Engineer: The site on this bacterial SMI1/KNR4 family protein mixes nonpolar side chains with acidic residues and exposed loop backbone. A binder has to cover the greasy parts without stranding polar groups away from water. Our candidate is a helical minibinder of 64 residues.

The target sequence: MIQQKITEIAEILGWSVDFSEPQNGKTDVNFAKYTSYGQDFNFSVELEDDDMEAFIDNIHEYYENFDVDEEAYIWIGSDGHGKNGAPYHIADIVKDMEEAEVMMADLYEAFRQYYSQLELQAV

The starting binder: NEELSEEELEEVLERLVEEAKEIAEKKPYNEEEVEAFLRRILQEIPDPRQAFYLIRRAVKVIEQ

Structure prediction before any mutation:
Amino acid sequence: MIQQKITEIAEILGWSVDFSEPQNGKTDVNFAKYTSYGQDFNFSVELEDDDMEAFIDNIHEYYENFDVDEEAYIWIGSDGHGKNGAPYHIADIVKDMEEAEVMMADLYEAFRQYYSQLELQAV
Amino acid sequence: NEELSEEELEEVLERLVEEAKEIAEKKPYNEEEVEAFLRRILQEIPDPRQAFYLIRRAVKVIEQ
């Protein structure tokens, strides 16, 4: 139920979701979405049991620590071109990383709003 | 020594913004010229994070 809801919310925003096998009640949730310049952007956060609040906090923490300039640098090869599926041109890599930041912010906000509504309903 | 100071970074940024505006004014848009300019920033600025900060700012000017 909770995994199905996570998937529904993410897919509305264009993300694909994969869940690992649980280990001691902990599951890795992988979000993947293509950027405008074709990069297969993905990240993973932990879901422990049904703890939606902690899960959303993990997404927030990943997003807060995402540095567009450091991320763009990771994707540049020594020859000055994109590597490992990143766009060839530097400008496109930079724009993709800025887009990835926006995509994650939108995803976080969607989960935060959903959880906020659950809290109101549970009271 | 490898990082630019905040003042040095702002001085470099001001120069790079003016150069980026000149590139943006040219028609038609020259993708090779843009990439050569961005690669030069990557080569000249010692700290990679600062280099990409400057590149990101320059791209915004070129594409506005």
């Amino acid at each position: 139920m909770i995994q199905q809801k996570i998937t529904e919310i993410a897919e509305i925003l264009g993300w694909s979701v994969d869940f690992s096998e649980p280990q001691n009640g902990k599951t890795d949730v992988n979000f993947a979405k293509y950027t405008s310049y074709g990069q297969d952007f993905n990240f993973s956060v932990e879901l422990e049991d049904d703890d939606m609040e902690a899960f959303i906090d993990n997404i927030h923490e990943y997003y807060e620590n995402f540095d567009v300039d450091e991320e763009a640098y990771i994707w540049i090869g020594s020859d000055g071109h994109g590597k490992n599926g990143a766009p060839y041109h530097i400008a496109d890599i930079v724009k993709d990383m800025e887009e990835a930041e926006v995509m994650m912010a939108d995803l976080y906000e969607a989960f935060r709003q959903y959880y906020s509504q659950l809290e109101l309903q549970a009271v | 020594n490898e990082e630019l100071s905040e003042e040095e970074l702002e001085e470099v940024l001001e120069r790079l913004v003016e150069e980026a505006k000149e590139i943006a004014e040219k028609k038609p848009y020259n993708e090779e010229e843009v990439e050569a300019f961005l690669r030069r920033i990557l080569q000249e600025i010692p700290d990679p994070r600062q280099a990409f900060y400057l590149i990101r700012r320059a791209v915004k000017v070129i594409e506005q």

How do they meet?

Analyst: Structures and outcomes here are all computed, with each effect inferred by comparing predicted interfaces, and nothing is measured. Every residue we discuss from position 67 upward is the target's; lower numbers are the binder's. Binder helix 2 lies against Gly80, His89, Ile90 and Ala91. Helix 3 covers Tyr73 and Val94 and forms salt bridges with Asp67, Asp69, Lys95 and Glu98. Each step is compared with the reference, the best design up to that point.

Engineer: What does p.Glu35Asn do in helix 2?

Analyst: Predicted affinity falls. Glu35 rests against His89 and Ile90 and hydrogen-bonds to the backbone of Ile90 and Ala91. The variant has no reliable pose, but asparagine is a carbon shorter and may not reach those partners.

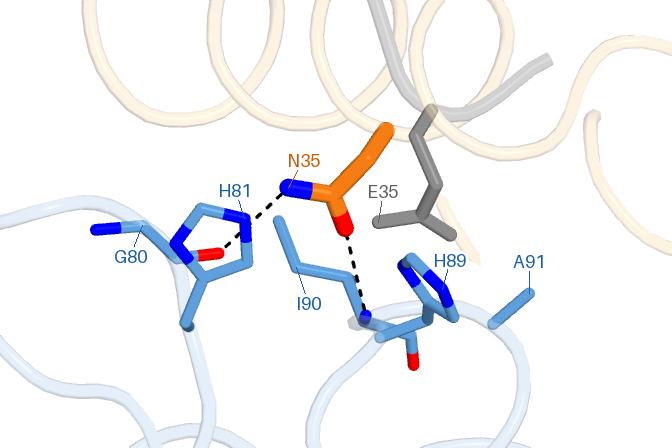
Binder p.Glu35Asn near His89, Ile90 and Ala91, with the old side chain gray, the new one orange and target residues blue. These views use one predicted model apiece and draw its polar contacts as dashes; the description keeps to bonds found in a majority of the models.

Engineer: And p.Leu42Trp together with p.Phe52Gln?

Analyst: The pair is expected to hurt badly. Leu42 only grazes Ile76 and Ile90, while Phe52 in helix 3 nestles among Asp69, Ala72, Tyr73, Ile76 and Val94. No convincing complex emerges. Tryptophan could crowd the interface, or glutamine could be too polar for that patch; this step cannot separate them.

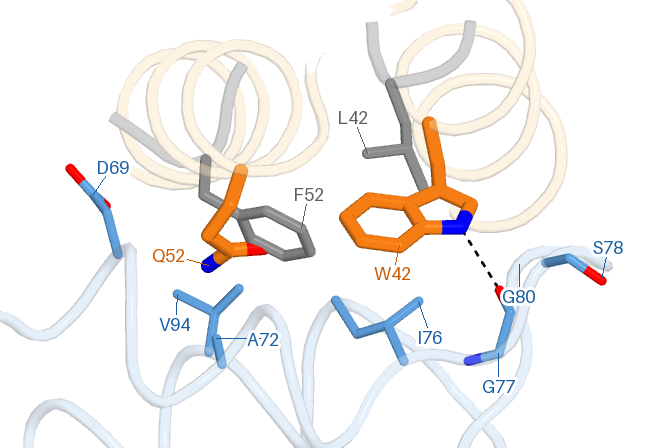
Binder p.Leu42Trp and p.Phe52Gln with target Asp69, Ala72, Ile76 and Val94.

Engineer: What about p.Tyr53Phe with p.Arg56Leu, both in helix 3?

Analyst: Predicted affinity falls sharply. Tyr53 hardly meets Asp69, but Arg56 forms salt bridges to Asp69 and Glu98 and lies against Val94. Losing that charge is the likelier cause, though the changes come together and the new pose is uncertain.

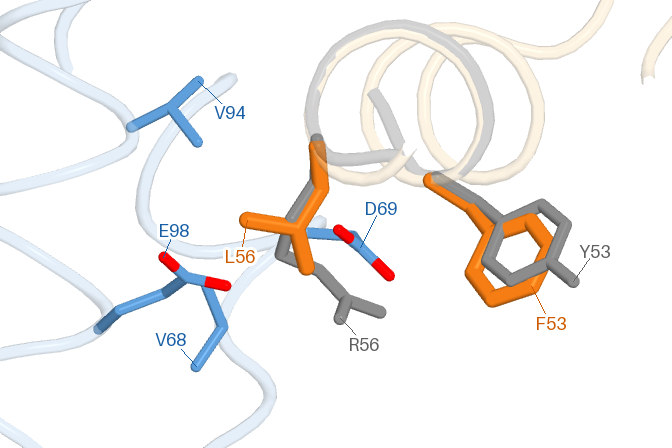
Binder p.Tyr53Phe and p.Arg56Leu, overlaid on the reference pose, with target Asp69, Val94 and Glu98.

Engineer: How does p.Arg39Tyr with p.Tyr53Ser fare?

Analyst: Predicted affinity holds about level, so the reference stays. In helix 2, Arg39 leans on Gly80 and Ile90. Tyrosine keeps both, adds Asp79 and hydrogen-bonds to the Ser78 backbone, without a net gain for the pair. Ser53 skims Asp69 much as Tyr53 does.

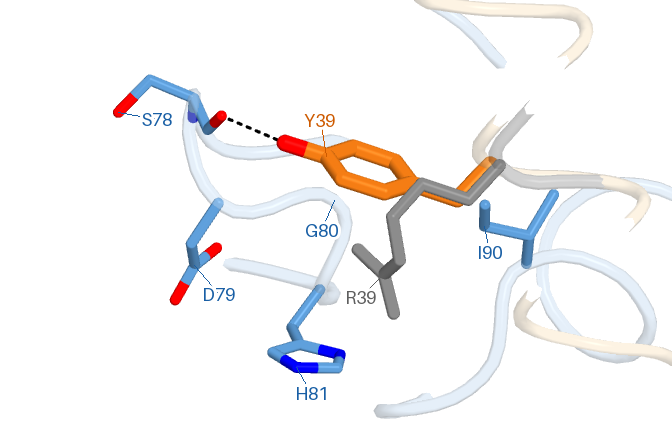
Binder p.Arg39Tyr with target Ser78, Asp79, Gly80 and Ile90.

Engineer: Suppose we make p.Leu38Asp.

Analyst: That is expected to hurt a great deal. Leu38, on helix 2, covers Ile90 and Ala91. The variant cannot be placed with confidence, plausibly because a carboxylate there would give up water and find no polar partner.

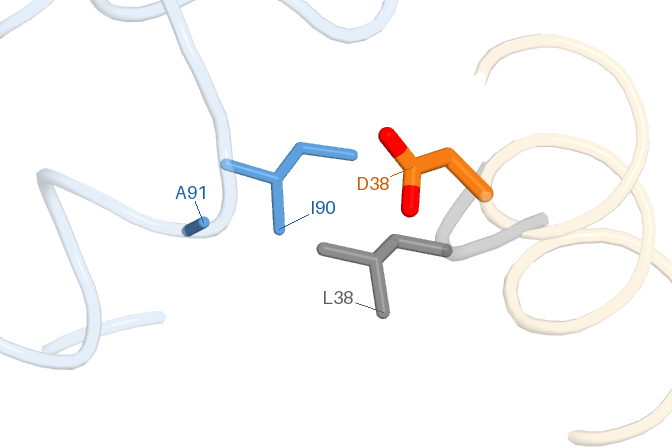
Binder p.Leu38Asp, overlaid on the reference pose, with target Ile90 and Ala91.

Engineer: What happens with p.Glu31Pro?

Analyst: Predicted affinity falls steeply. Glu31 merely brushes His89, so its contacts do not explain this, and the variant has no dependable pose. Proline lacks a backbone NH and restricts the chain, which might disturb the early part of helix 2.

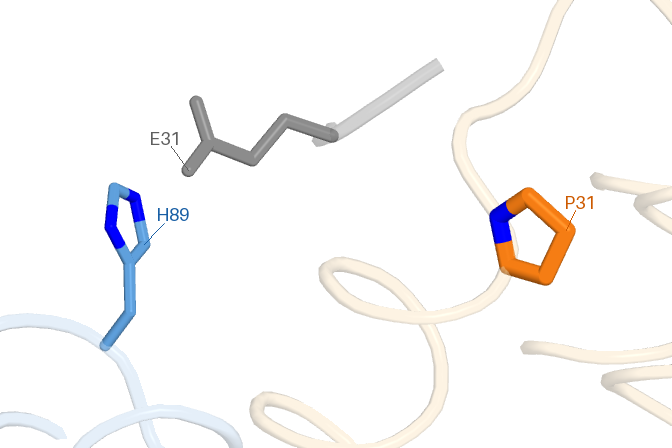
Binder p.Glu31Pro, overlaid on the reference pose, with target His89.

Engineer: And p.Arg39Gln?

Analyst: Predicted affinity rises, making this the new reference. Glutamine retains arginine's contacts with Gly80 and Ile90 and adds a hydrogen bond to the Gly80 backbone. Nearby, Glu35 gives up its packing and backbone bond with Ile90 and bonds to His81 and His89. A compact, neutral amide seems to suit this loop, though that rearrangement may contribute.

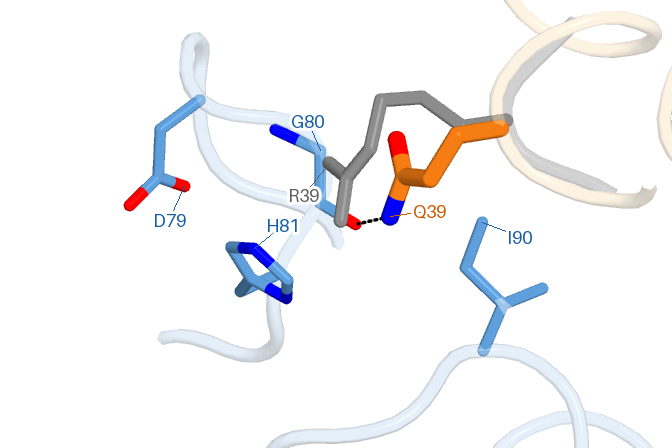
Binder p.Arg39Gln with target Asp79, Gly80, His81 and Ile90.

Engineer: What follows from p.Tyr53Asn plus p.Ile55Tyr?

Analyst: A large fall in predicted affinity. Tyr53 is marginal to the interface, whereas Ile55 sits on Ile90 from helix 3. A bulky phenol may not fit there, but with two changes and no trustworthy pose, that remains a guess.

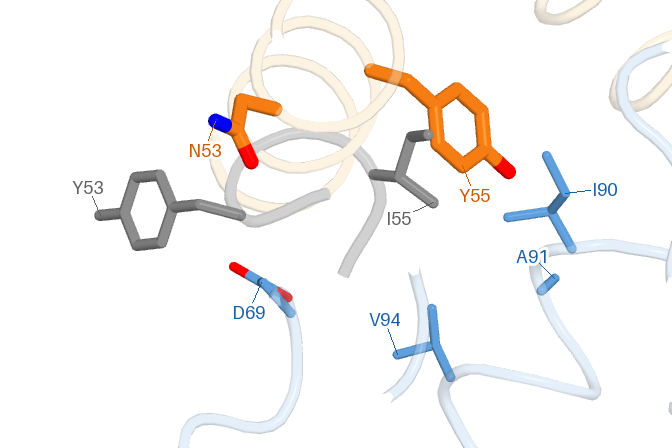
Binder p.Tyr53Asn and p.Ile55Tyr with target Asp69, Ile90, Ala91 and Val94.

Engineer: What does the charge reversal p.Arg49Glu do?

Analyst: It is expected to hurt severely. Arg49, early in helix 3, lies against Asp67 and Glu70 and forms a salt bridge with Asp67. Glutamate puts a negative charge close to both acids, probably replacing attraction with repulsion.

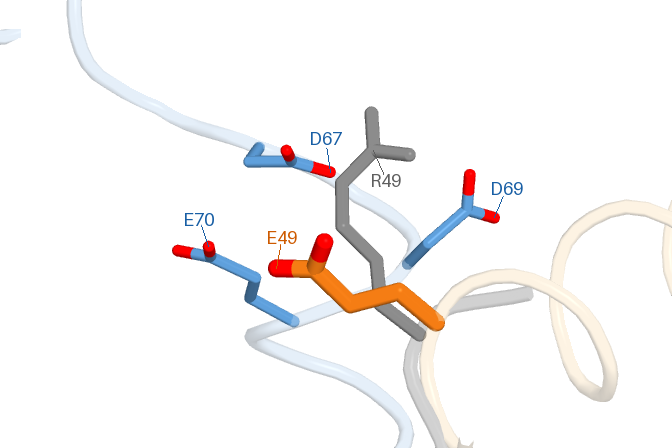
Binder p.Arg49Glu with target Asp67, Asp69 and Glu70.

Engineer: How about p.Leu38Phe?

Analyst: Predicted affinity is essentially unchanged, and leucine stays. In this reference Leu38 touches Ala91; phenylalanine reaches Ile90 too, while Arg49 and the Tyr53 backbone pick up contacts with Asp69. The position apparently has room for a ring but gains little from one.

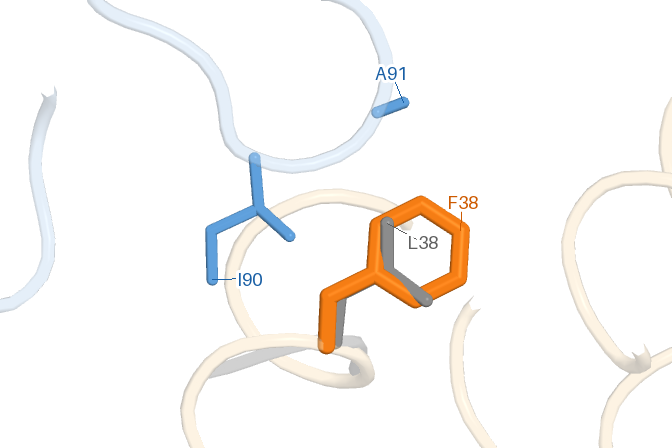
Binder p.Leu38Phe with target Ile90 and Ala91.

Engineer: And p.Glu35Gln combined with p.Pro48Gly?

Analyst: Together they are expected to help, and both enter the reference. Gln35 exchanges glutamate's hydrogen bonds to His81 and His89 for bonds to the backbone of Gly80 and Ile90, and it rests on His89 and Ile90. Unlike asparagine, it preserves glutamate's reach, and its amide can both donate and accept. In helix 3, Gly48 loses most of proline's contact with Tyr73. The new bonds are an appealing explanation, but neither change is tested alone.

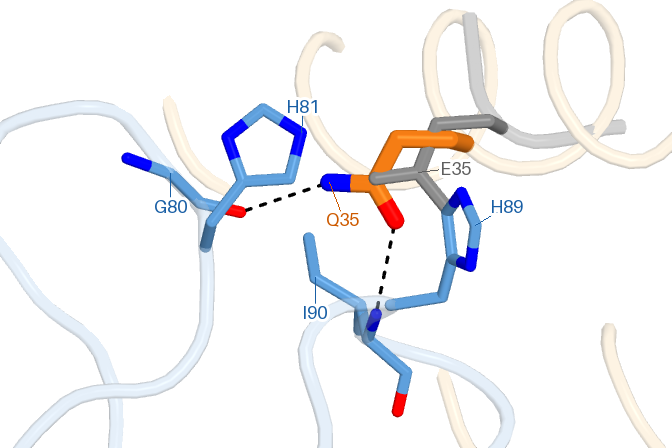
Binder p.Glu35Gln with target Gly80, His81, His89 and Ile90.

Engineer: Where does p.Leu38Ala leave us?

Analyst: With about the same predicted affinity and the same reference. Leucine now covers Ile90 and Ala91, and alanine retains just Ile90. Gln39 also loses Ile90, and Val59 loses Ala91. Taken with phenylalanine and aspartate, this suggests that nonpolar character matters more here than size.

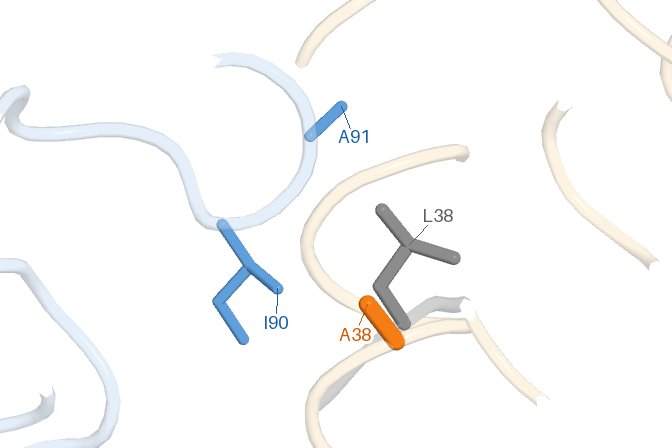
Binder p.Leu38Ala with target Ile90 and Ala91.

Engineer: What about p.Glu63Tyr, at the end of helix 3?

Analyst: Predicted affinity falls. Glu63 lies along Lys95 and forms a salt bridge with it. Tyrosine still touches Lys95 and adds Ala91, but the extra packing apparently fails to repay the lost charge pair.

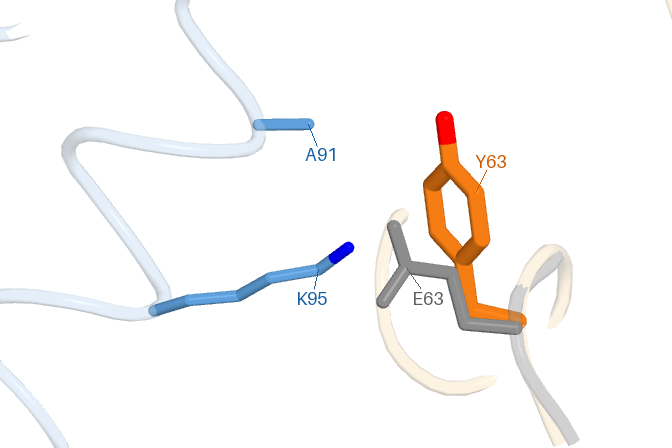
Binder p.Glu63Tyr with target Ala91 and Lys95.

Engineer: And p.Ile55Glu with p.Arg56Gln?

Analyst: These are expected to hurt heavily. Ile55 covers Ile90, and Arg56 pairs with Asp69 while touching Val94 and Glu98. The prediction settles on no clear pose. Placing an acid against a nonpolar residue and removing a salt bridge could each be responsible.

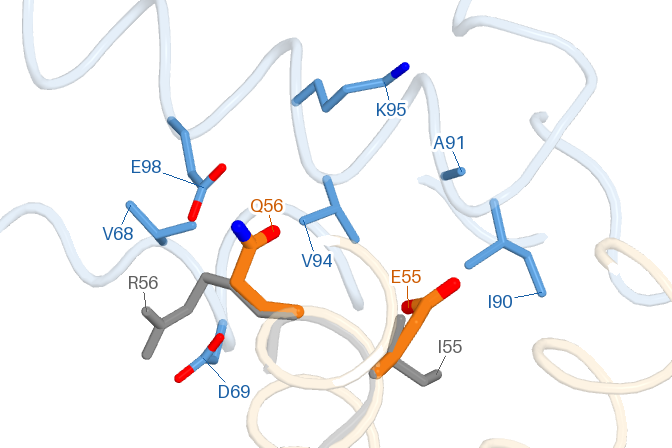
Binder p.Ile55Glu and p.Arg56Gln, overlaid on the reference pose, with target Asp69, Ile90, Val94 and Glu98.

Engineer: What does p.Phe52Tyr do?

Analyst: Predicted affinity falls a long way, for just one added hydroxyl. Phe52 contacts Asp69, Ala72, Tyr73, Ile76, Ile90 and Val94. Tyrosine loses Tyr73 and Ile90 and gains Val68, while Arg49 slips off Glu70 and Arg56 stops packing against Glu98. This largely nonpolar hollow may accommodate the extra length and polarity poorly.

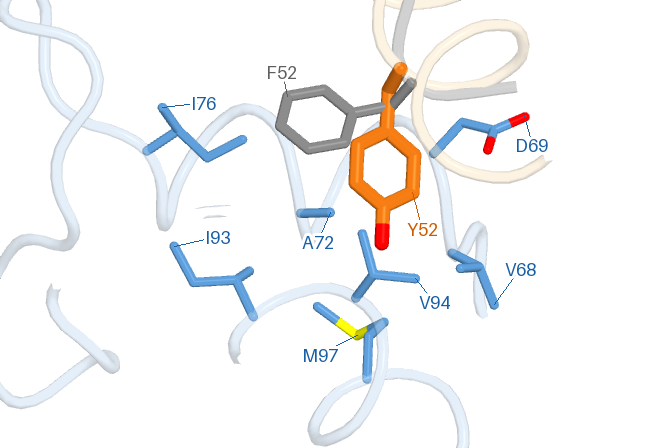
Binder p.Phe52Tyr with target Val68, Asp69, Ala72, Ile76 and Val94.

Engineer: How does p.Arg49Asn compare?

Analyst: It is expected to hurt greatly. Arg49 spans Asp67, Asp69 and Glu70, with a salt bridge to Asp67; asparagine scarcely reaches the latter two and loses the bridge. Since a neutral residue also fares badly, avoiding repulsion seems insufficient. The acids appear to favor a long, positive side chain.

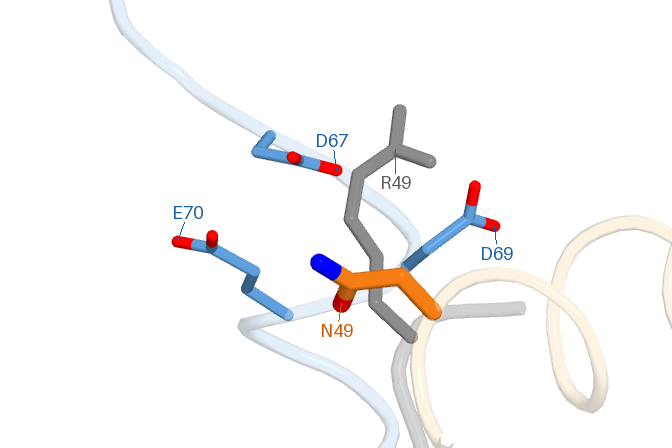
Binder p.Arg49Asn with target Asp67, Asp69 and Glu70.

Engineer: And p.Phe52Val?

Analyst: Predicted affinity rises, so valine joins the reference. Of phenylalanine's partners it keeps only Asp69 and Tyr73, but Ile55 now reaches Val94 and Arg56 reaches Val68. Perhaps a smaller nonpolar residue lets helix 3 settle against the target. That would fit the tyrosine result, and it shows that a residue with many contacts can still be improved upon.

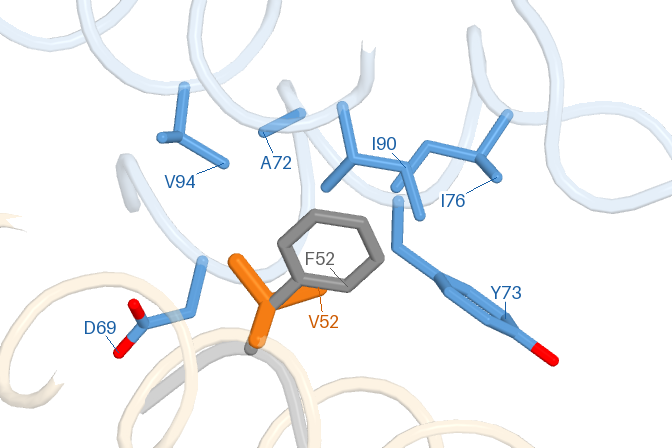
Binder p.Phe52Val with target Asp69, Ala72, Tyr73, Ile76, Ile90 and Val94.

Engineer: What comes of p.Gln39His?

Analyst: Little difference in predicted affinity, so glutamine remains. Gln39 now bonds to the Asp79 backbone and touches Gly80. Histidine bonds to the backbone of Ser78 and Gly80 instead and lies against Asp79 and Gly80. The loop seems to offer alternative partners of similar value.

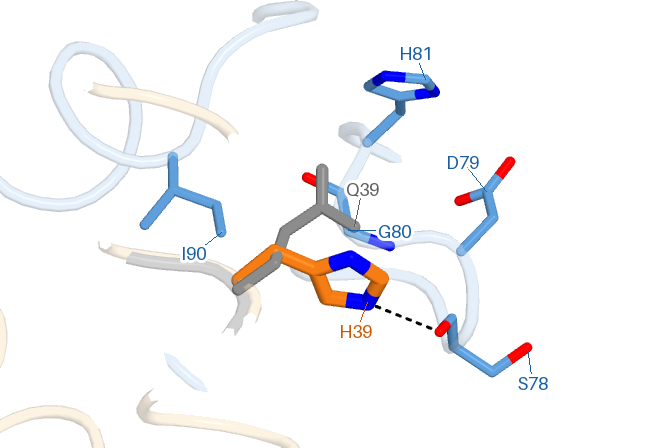
Binder p.Gln39His with target Ser78, Asp79 and Gly80.

Engineer: And p.Arg56Phe?

Analyst: Predicted affinity falls markedly. Phenylalanine keeps arginine's packing against Val68, Val94 and Glu98 and adds Asp69 and Ala72, but the salt bridges to Asp69 and Glu98 vanish. Ile55 also loses Val94. This single change supports the inference from the earlier pairs that position 56 needs its positive charge.

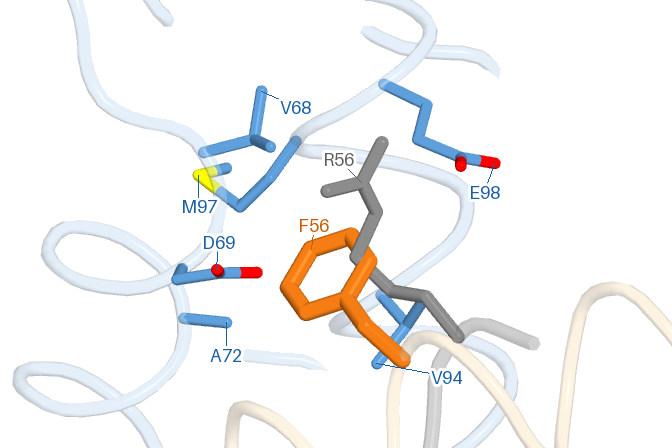
Binder p.Arg56Phe with target Val68, Asp69, Ala72, Val94 and Glu98.

Engineer: Which design comes out best overall?

Analyst: The one carrying p.Glu35Gln, p.Arg39Gln, p.Pro48Gly and p.Phe52Val. Its predicted affinity is far above that of the start, and its interface is modelled with confidence.

Its sequence: NEELSEEELEEVLERLVEEAKEIAEKKPYNEEEVQAFLQRILQEIPDGRQAVYLIRRAVKVIEQ

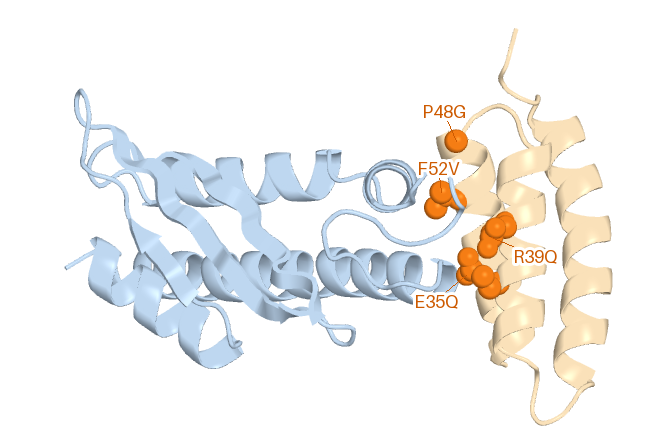
The whole final complex, with the target pale blue, the binder pale orange and side chains that differ from the start as orange spheres.

Engineer: So what does this target want from a binder?

Analyst: The predictions favor matched charges along helix 3: Arg49 facing Asp67 and Asp69, Arg56 between Asp69 and Glu98, and Glu63 against Lys95. Lys60 also pairs with Glu98, though no step tests it.

For the nonpolar surface around Tyr73, Ile90, Ala91 and Val94, they favor a small hydrophobic residue at 52 and a nonpolar one of flexible size at 38. Ile55 looks worth keeping, although it is only ever changed in pairs. Toward the target's loops, they favor neutral hydrogen-bonding side chains that reach the backbone: glutamine or histidine at 39, and probably glutamine at 35, whose gain comes together with Gly48.

They argue against proline at 31, shortening 35 to asparagine, an acid at 38 or 49, and tyrosine at 52. Above all, they disfavor giving up the salt bridges at 49, 56 or 63, even in exchange for more packing.